# Side-chain chemistry at a minibinder interface with a *Pseudopedobacter* acetyltransferase

A surface that mixes aromatic and aliphatic groups with acids and amides poses a double problem: a binder must cover the nonpolar parts without stranding the polar ones away from water. Such a site, built from helices and loops, lay on the target studied here, a GCN5-related N-acetyltransferase from *Pseudopedobacter*. All structures and binding effects described below were computed, not measured.

The target sequence, possibly a single domain of the protein, was: MDIQKVNNAAHPFFDEFWQVYNDSFPQEEKRNVLQQTEIFSKPEYSLDIYLEEGALKGFLAYWSFPNFIFIEHLAITKSGQGKGLGNIILSDFINEHDLPIILEIEHPKDETCVRRLRFYERVGFKNNTYRHYQPAFIKGNAPLSLTILSYPNPISEKLYLGFCKLQQEIVMNHEN

The starting design, a 64-residue minibinder, was: MTEEEREIERELRYVRRELDQVARLIEAGPRSEAQAKIYAAIFRMLFRRREELKERQRELRRRQ

The predicted pose of the binder on its target:
Amino acid sequence: MDIQKVNNAAHPFFDEFWQVYNDSFPQEEKRNVLQQTEIFSKPEYSLDIYLEEGALKGFLAYWSFPNFIFIEHLAITKSGQGKGLGNIILSDFINEHDLPIILEIEHPKDETCVRRLRFYERVGFKNNTYRHYQPAFIKGNAPLSLTILSYPNPISEKLYLGFCKLQQEIVMNHEN
Amino acid sequence: MTEEEREIERELRYVRRELDQVARLIEAGPRSEAQAKIYAAIFRMLFRRREELKERQRELRRRQ
């Protein structure tokens, strides 16, 4: 499985990525295309796409900070589903990085959300009890209440507050 | 109207809004040659997606 970094909207696979991105997340959990273009220029941001025989199978969008990594979006295409690719991608990512990894999921309120929690738990992520709100992607929208997961351990309050500050000031800082 | 038709209409509204935004940025003048290439790539992608959605909409209407 081939891995490529996507650094801008002119990349040959950007259109296919963008289709999967829009299909995989509800409006309140994702950027519009101009916002996405803005964050490509931020040195902390990375977008890895996963290809098999020239076809997009998944992507991982993440932010690298000095003390932690934040995984913002992980998605597997319909053609890539049922093959354990999410586990492979995430396990390989964990093995290649030495920093704590933080991510957000919907609160486990229904069977789909519980399965997502179980997936991350099987990989080794730990639940955190912080009352967390993700800042909105669209200015004026309400913050989104989400569950914090982290690898390999629950994060300290100091690390959590640092994450919140960087999420507000860098991750969610858009001109558009 | 079916759920599929409603979803296509929602997607068309989003794509048209994004096309309008990008078109205005192109008309106002990109800040650099690199930015101009990026805006052009986005415009082509959105234009193609709009045409694909319109074709799907026409297909659904013919089946009715």

In the starting model, the binder's helix 1 ran past target Q27, V33 and L34, while helix 2 reached from the target's N8–A10 loop to D15 and W18. Each trial made one swap in the binder and was compared with the baseline, the best design up to that point.

## The binding face of helix 2

Trial 1 made the swap M45T, and the predicted outcome was a gain over the starting design. The binder's methionine had rested against target D15 and W18; threonine kept these partners and added F14. Elsewhere, binder R49 engaged target Q19 and D23 and binder E18 met target N32, although binder I42 left target A9. The shorter side chain may have let the helix settle more closely. M45T entered the baseline.

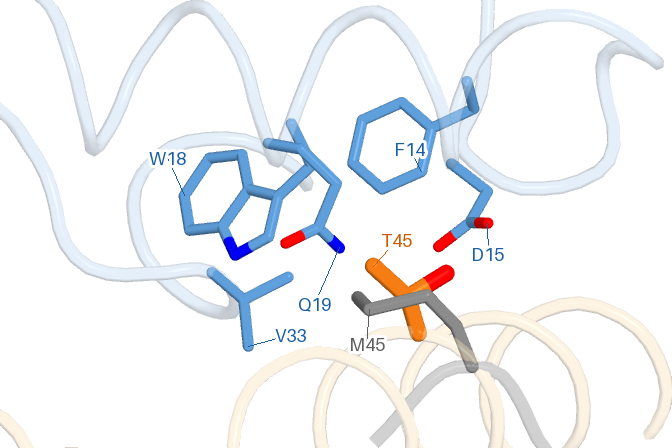
M45T beside target F14, D15, W18, Q19 and V33, with the old side chain gray, the new one orange and target residues blue. Dashes in these pictures mark polar contacts in a single prediction; the text counts only contacts that most of the models share.

In trial 2, the R56M variant was expected to bind much more weakly than the baseline. Binder R56, further along helix 2, had formed a salt bridge with target D23, and with methionine there the complex could not be modelled with confidence. Methionine offers length without charge, so the ion pair probably mattered. Arginine stayed.

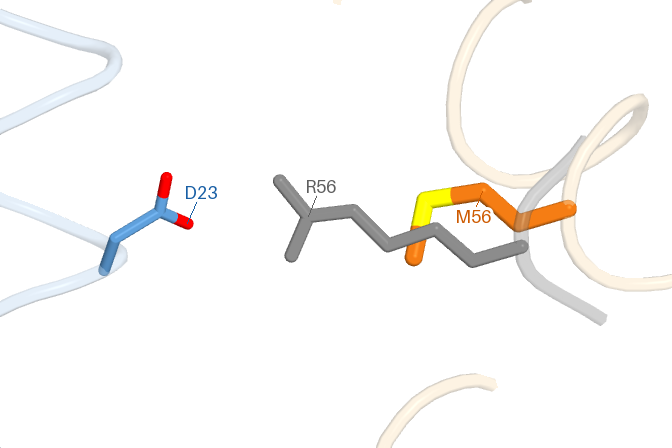
The R56M swap and target D23.

With L46N, in trial 3, predicted recognition of the target was far poorer. The binder's leucine had lain against target V33, whereas the variant found no reliable placement. An amide is costly to bury beside a valine, which suggested that this position needed a nonpolar group. Leucine was retained.

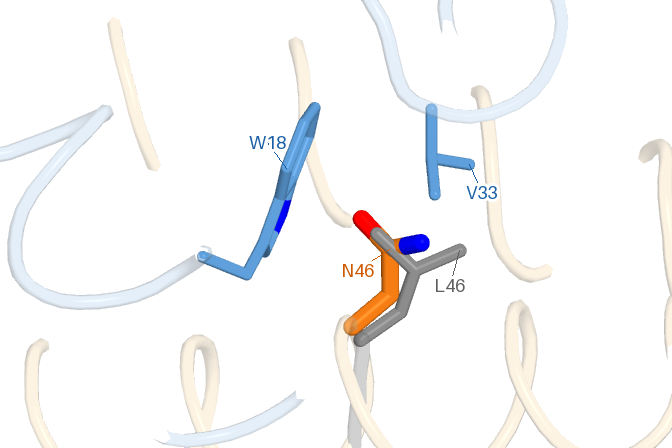
L46N, with the variant laid onto the earlier pose, near target W18 and V33.

For I38N, in trial 4, the computed outcome was a large loss. Binder I38, early in helix 2, had packed against target N8. The variant adopted a different pose, with the asparagine against target L161. A small polar residue apparently could not maintain the original fit, and the swap was discarded.

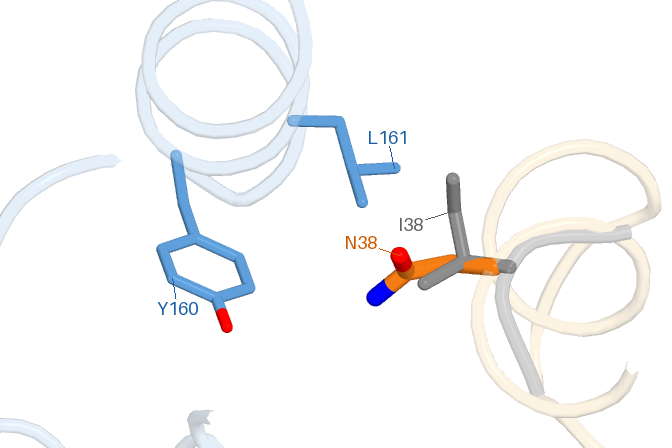
I38N near target Y160 and L161, with the old binder laid onto the new pose.

Trial 5 introduced I38L, which was predicted to bind more weakly than the baseline, though the drop was smaller than with asparagine. The binder again moved, and position 38 exchanged target N8 for C164. Since leucine matches isoleucine in size and nonpolar character, the branching of the side chain seemed to count as well. Isoleucine remained.

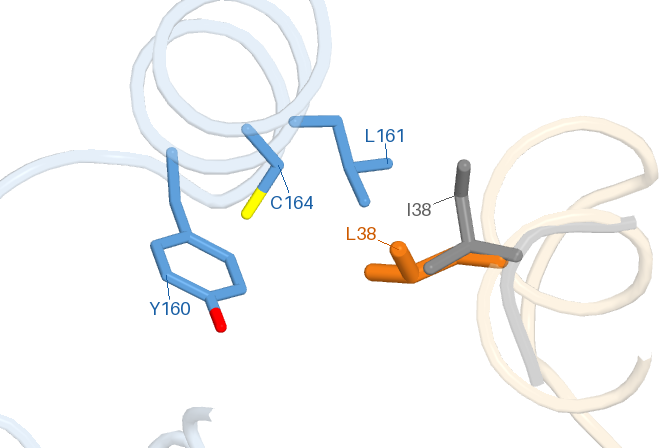
I38L near target Y160, L161 and C164, with the old binder laid onto the new pose.

In the R49E variant of trial 6, modelled recognition was much poorer. The binder's arginine had packed against and hydrogen-bonded to target Q19 while pairing with D23. Glutamate instead formed a salt bridge with target R122, in a different pose. An acid facing D23 would plausibly be repelled from the original site, and the swap was dropped.

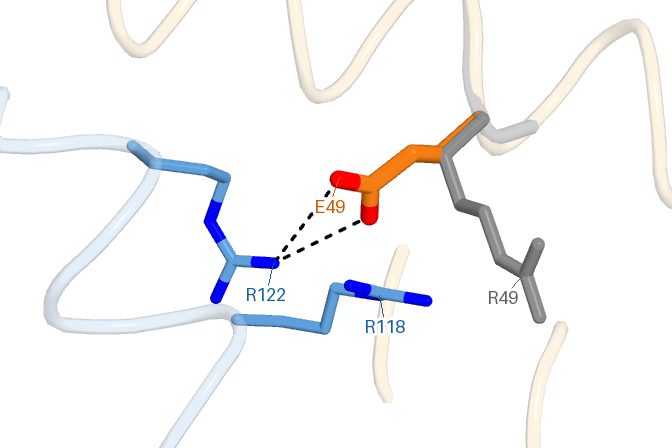
R49E near target R118 and R122, with the old binder laid onto the new pose.

## Helix 1 and the neighboring positions on helix 2

The predicted outcome of Y14Q, in trial 7, was a gain over the baseline. On helix 1, the binder's tyrosine had leaned on target Q27, whereas glutamine only grazed Q27 and N32. Across the interface, binder I42 picked up target A9 and T37. Removing a bulky ring from this polar edge may have allowed helix 2 to seat better. Y14Q was carried forward alongside M45T.

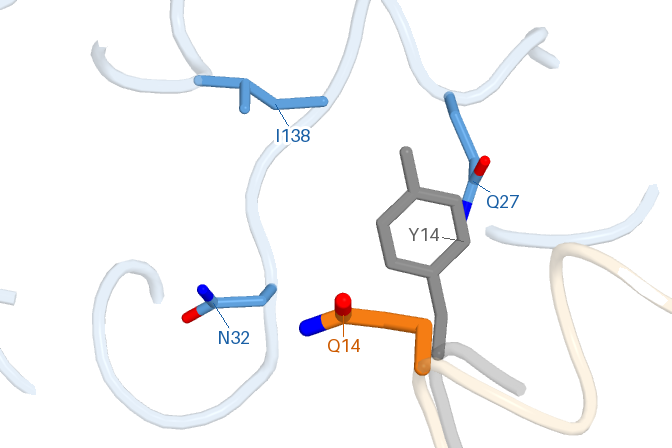
Y14Q beside target Q27, N32 and I138.

Trial 8 tested R49Y, which was expected to bind on par with the baseline. Tyrosine gave up the arginine's hydrogen bond to target Q19 and salt bridge to D23, but lay across W18, Q19 and N22. Binder R10 gained a backbone hydrogen bond with target Q27 and binder E11 paired with target K30, while binder R48 lost its packing on target D15. The new contacts seemingly offset the old, so positive charge was not indispensable at position 49. The baseline kept arginine.

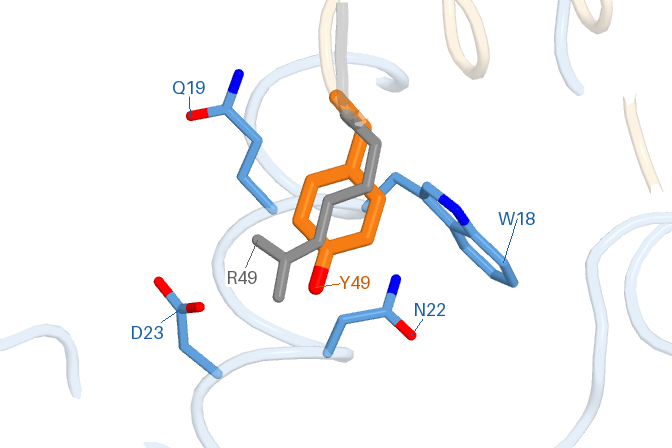
R49Y beside target W18, Q19, N22 and D23.

With E18P, in trial 9, computed recognition was far poorer. Binder E18, in helix 1, had hydrogen-bonded to the backbone of target V33, and the variant yielded no trustworthy pose. Proline removes the carboxylate and also tends to distort a helix, and either effect could have contributed. It was not adopted.

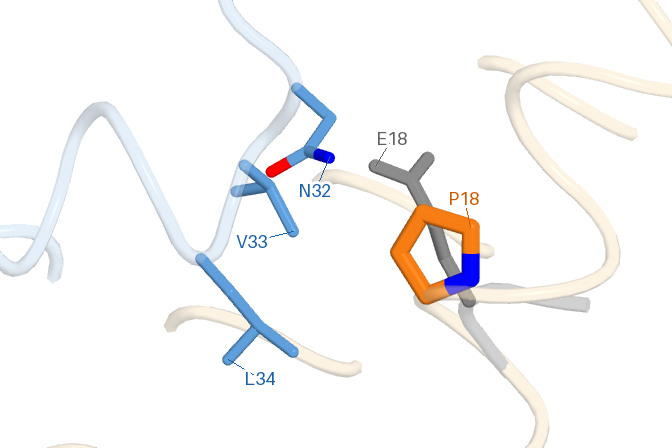
E18P, with the variant laid onto the earlier pose, near target N32, V33 and L34.

For E18Q, in trial 10, the predicted outcome was a large loss. Yet glutamine preserved the hydrogen bond to the target's V33 backbone and packed against N32, and binder A41 reached target A9. These contacts did not explain the result. The charge itself may have mattered, since a carboxylate generally accepts a backbone hydrogen bond more strongly than an amide does. Glutamate stayed.

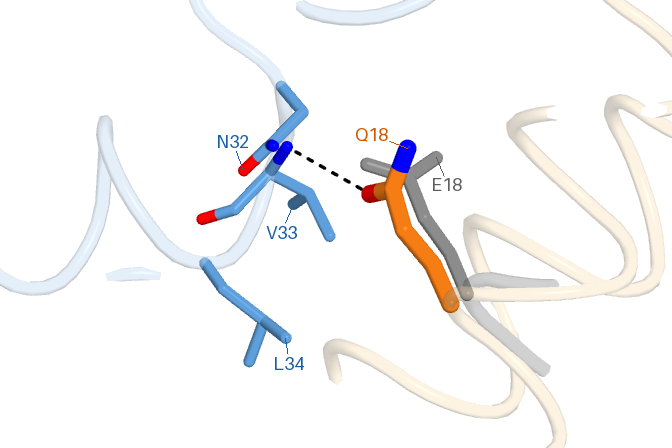
E18Q beside target N32, V33 and L34.

The A41F variant of trial 11 was expected to bind far more weakly than the baseline. The binder's alanine, on helix 2, had sat against target A10; with phenylalanine, no dependable complex emerged. The target's loop probably passed too close to leave room for a ring, and alanine was kept.

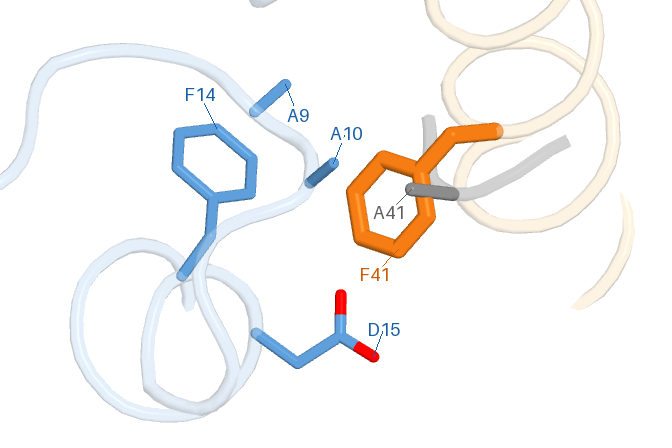
A41F beside target A9, A10, F14 and D15.

With R10S, in trial 12, predicted recognition was essentially intact. Binder R10, early in helix 1, had only brushed target Q27, and serine made no lasting contact. The position appeared to lie at the margin of the interface, and the baseline was unchanged.

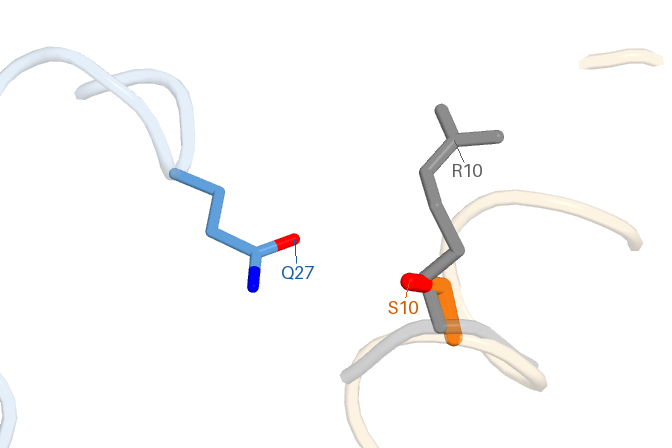
The R10S swap and target Q27.

## Helix 2 opposite target Q19

Trial 13 introduced E52I, and the computed outcome was a gain over the baseline. The binder's glutamate had lacked a stable partner on the target, whereas isoleucine packed against Q19. Glutamine has methylene groups that a nonpolar neighbor can cover, and removing an acid near a surface bearing D15 and D23 may also have helped. E52I joined M45T and Y14Q in the baseline.

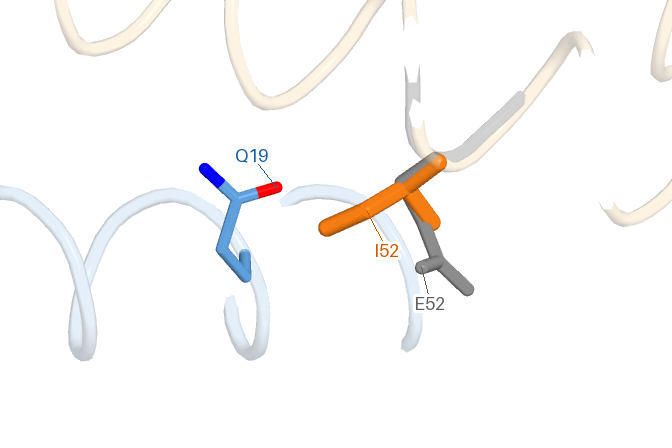
The E52I swap and target Q19.

Trial 14 placed R49Y in this new background, where it was predicted to bind about as well as the baseline. The binder's arginine now touched target N22 besides bonding to Q19 and D23; tyrosine again traded the polar bonds for packing on W18, Q19 and N22. Binder E11 paired with target K30, and binder A41 met target A10. The exchange once more looked even, and arginine remained.

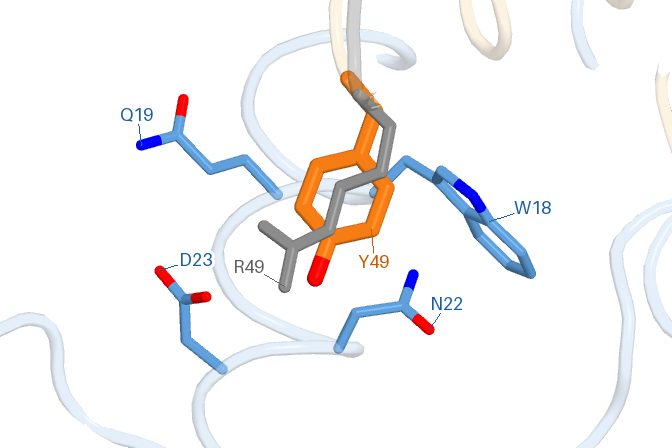
R49Y beside target W18, Q19, N22 and D23.

## The target's loops and the adjoining helical surface

In the I42L variant of trial 15, modelled recognition was largely intact. The binder's isoleucine had contacted target A9, V33 and T37, whereas leucine kept A9 and turned toward F14. Binder A41 gained target A9, but binder L25 left target L34, and binder T45 lost a hydrogen bond to target D15. Unlike position 38, this position seemed able to accommodate either isomer. The baseline retained isoleucine.

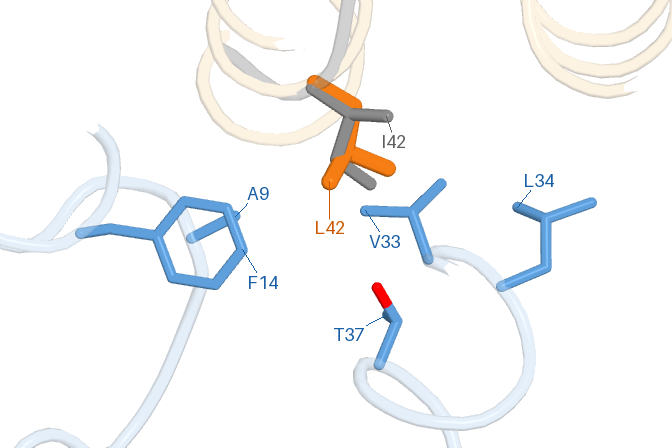
I42L beside target A9, F14, V33, L34 and T37.

For R10N, in trial 16, the predicted outcome was a wash. Like serine, asparagine replaced the binder's glancing touch on target Q27 with no persistent contact, and binder L25 also slipped off target L34. The result supported a peripheral role for position 10, and the swap was not carried forward.

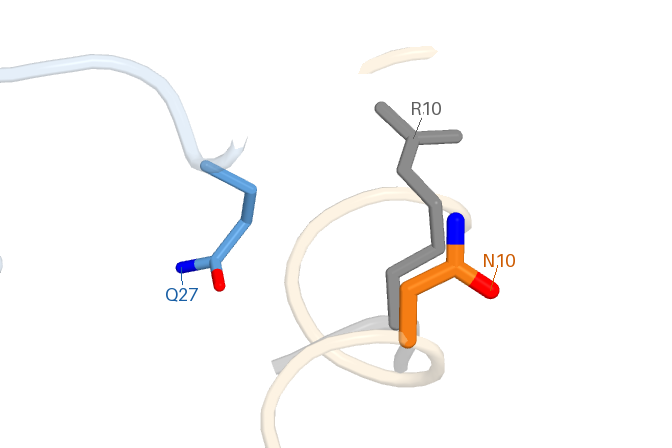
The R10N swap and target Q27.

The A41P variant of trial 17 was expected to bind more weakly than the baseline. The binder's alanine had made only light contact with target A9 and A10. Proline packed against both, but binder I42 lost target A9 and binder T45 lost its packing on target D15. As with phenylalanine, extra bulk may have crowded the loop, and proline could also have strained helix 2. Alanine stayed.

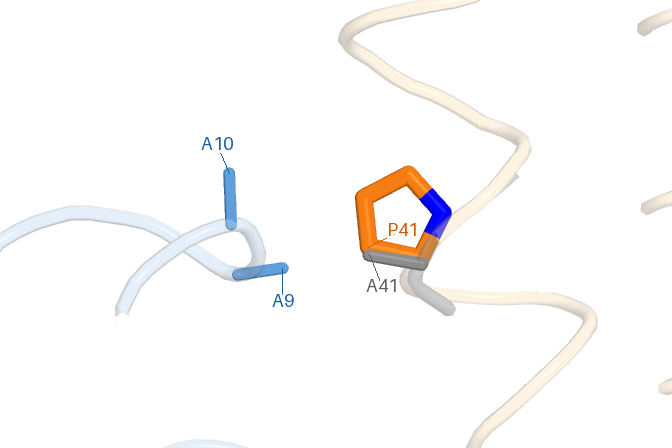
A41P beside target A9 and A10.

With E18I, in trial 18, predicted recognition was much poorer. The binder's glutamate had rested on target N32 and bonded to the V33 backbone, while the variant could not be placed with any confidence. Isoleucine, proline and glutamine all lack the carboxylate, making it the likeliest common explanation. Glutamate was retained.

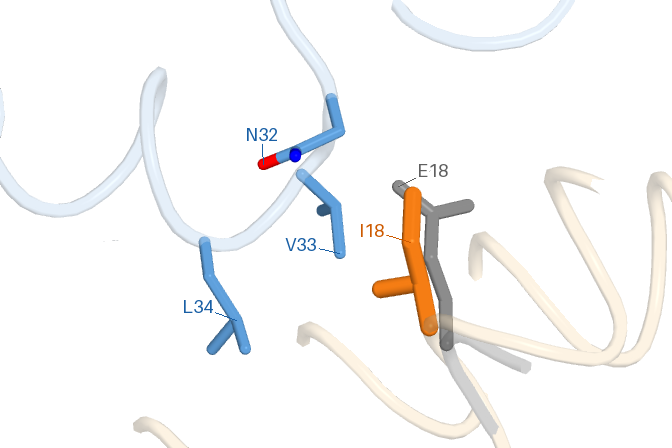
E18I, with the variant laid onto the earlier pose, near target N32, V33 and L34.

Trial 19 returned to R49E, and the computed outcome against the current baseline was a large loss. Glutamate hydrogen-bonded to target W18 and N22 in place of the arginine's interactions with Q19 and D23. The disturbance spread: binder R56 lost its salt bridge to target D23, binder E18 its bond to target V33, and binder L25 its contact with target L34. Because neutral tyrosine had been tolerated, the added negative charge was the probable cause. The swap was rejected.

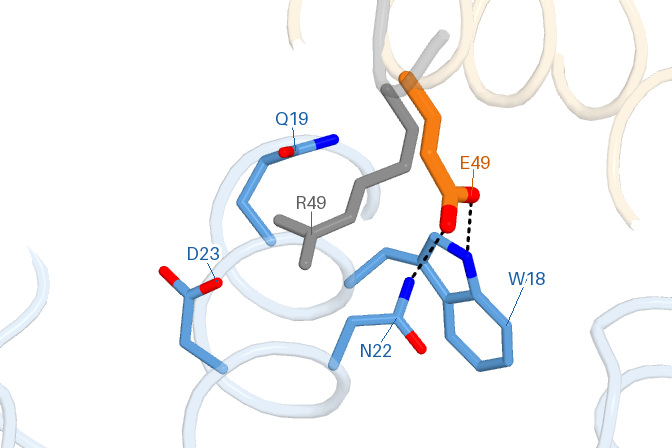
R49E beside target W18, Q19, N22 and D23.

## The interface as a whole

The best design was that of trial 13, carrying M45T, Y14Q and E52I. Its interface was modelled with confidence, and it was predicted to bind far better than the starting design.

Its sequence was: MTEEEREIERELRQVRRELDQVARLIEAGPRSEAQAKIYAAIFRTLFRRREILKERQRELRRRQ

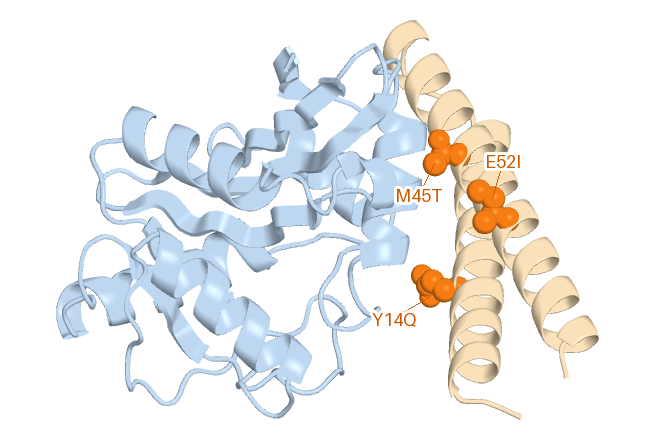
The whole final complex, with the target pale blue, the binder pale orange and the side chains that differ from the start as orange spheres.

On the binder's helix 1, the predictions favored glutamate at position 18, facing the target's V33 backbone, and glutamine over tyrosine at position 14. Binder Q21 and L25 covered target L34 but were never varied, and position 10 tolerated small polar residues.

On helix 2, they favored isoleucine at 38 against target N8, a small alanine at 41, isoleucine or leucine at 42, and leucine at 46 against target V33. Threonine was preferred to methionine at 45, among target F14, D15 and W18. Opposite target Q19 and D23, the favored residues were arginine or tyrosine at 49, isoleucine at 52 and arginine at 56, while the untested binder R48 paired with target D15.

The predictions argued against an acid at binder position 49, loss of charge at 18 or 56, asparagine at 38 or 46, leucine at 38, a bulky ring at 41, and proline at either helical position where it was tried.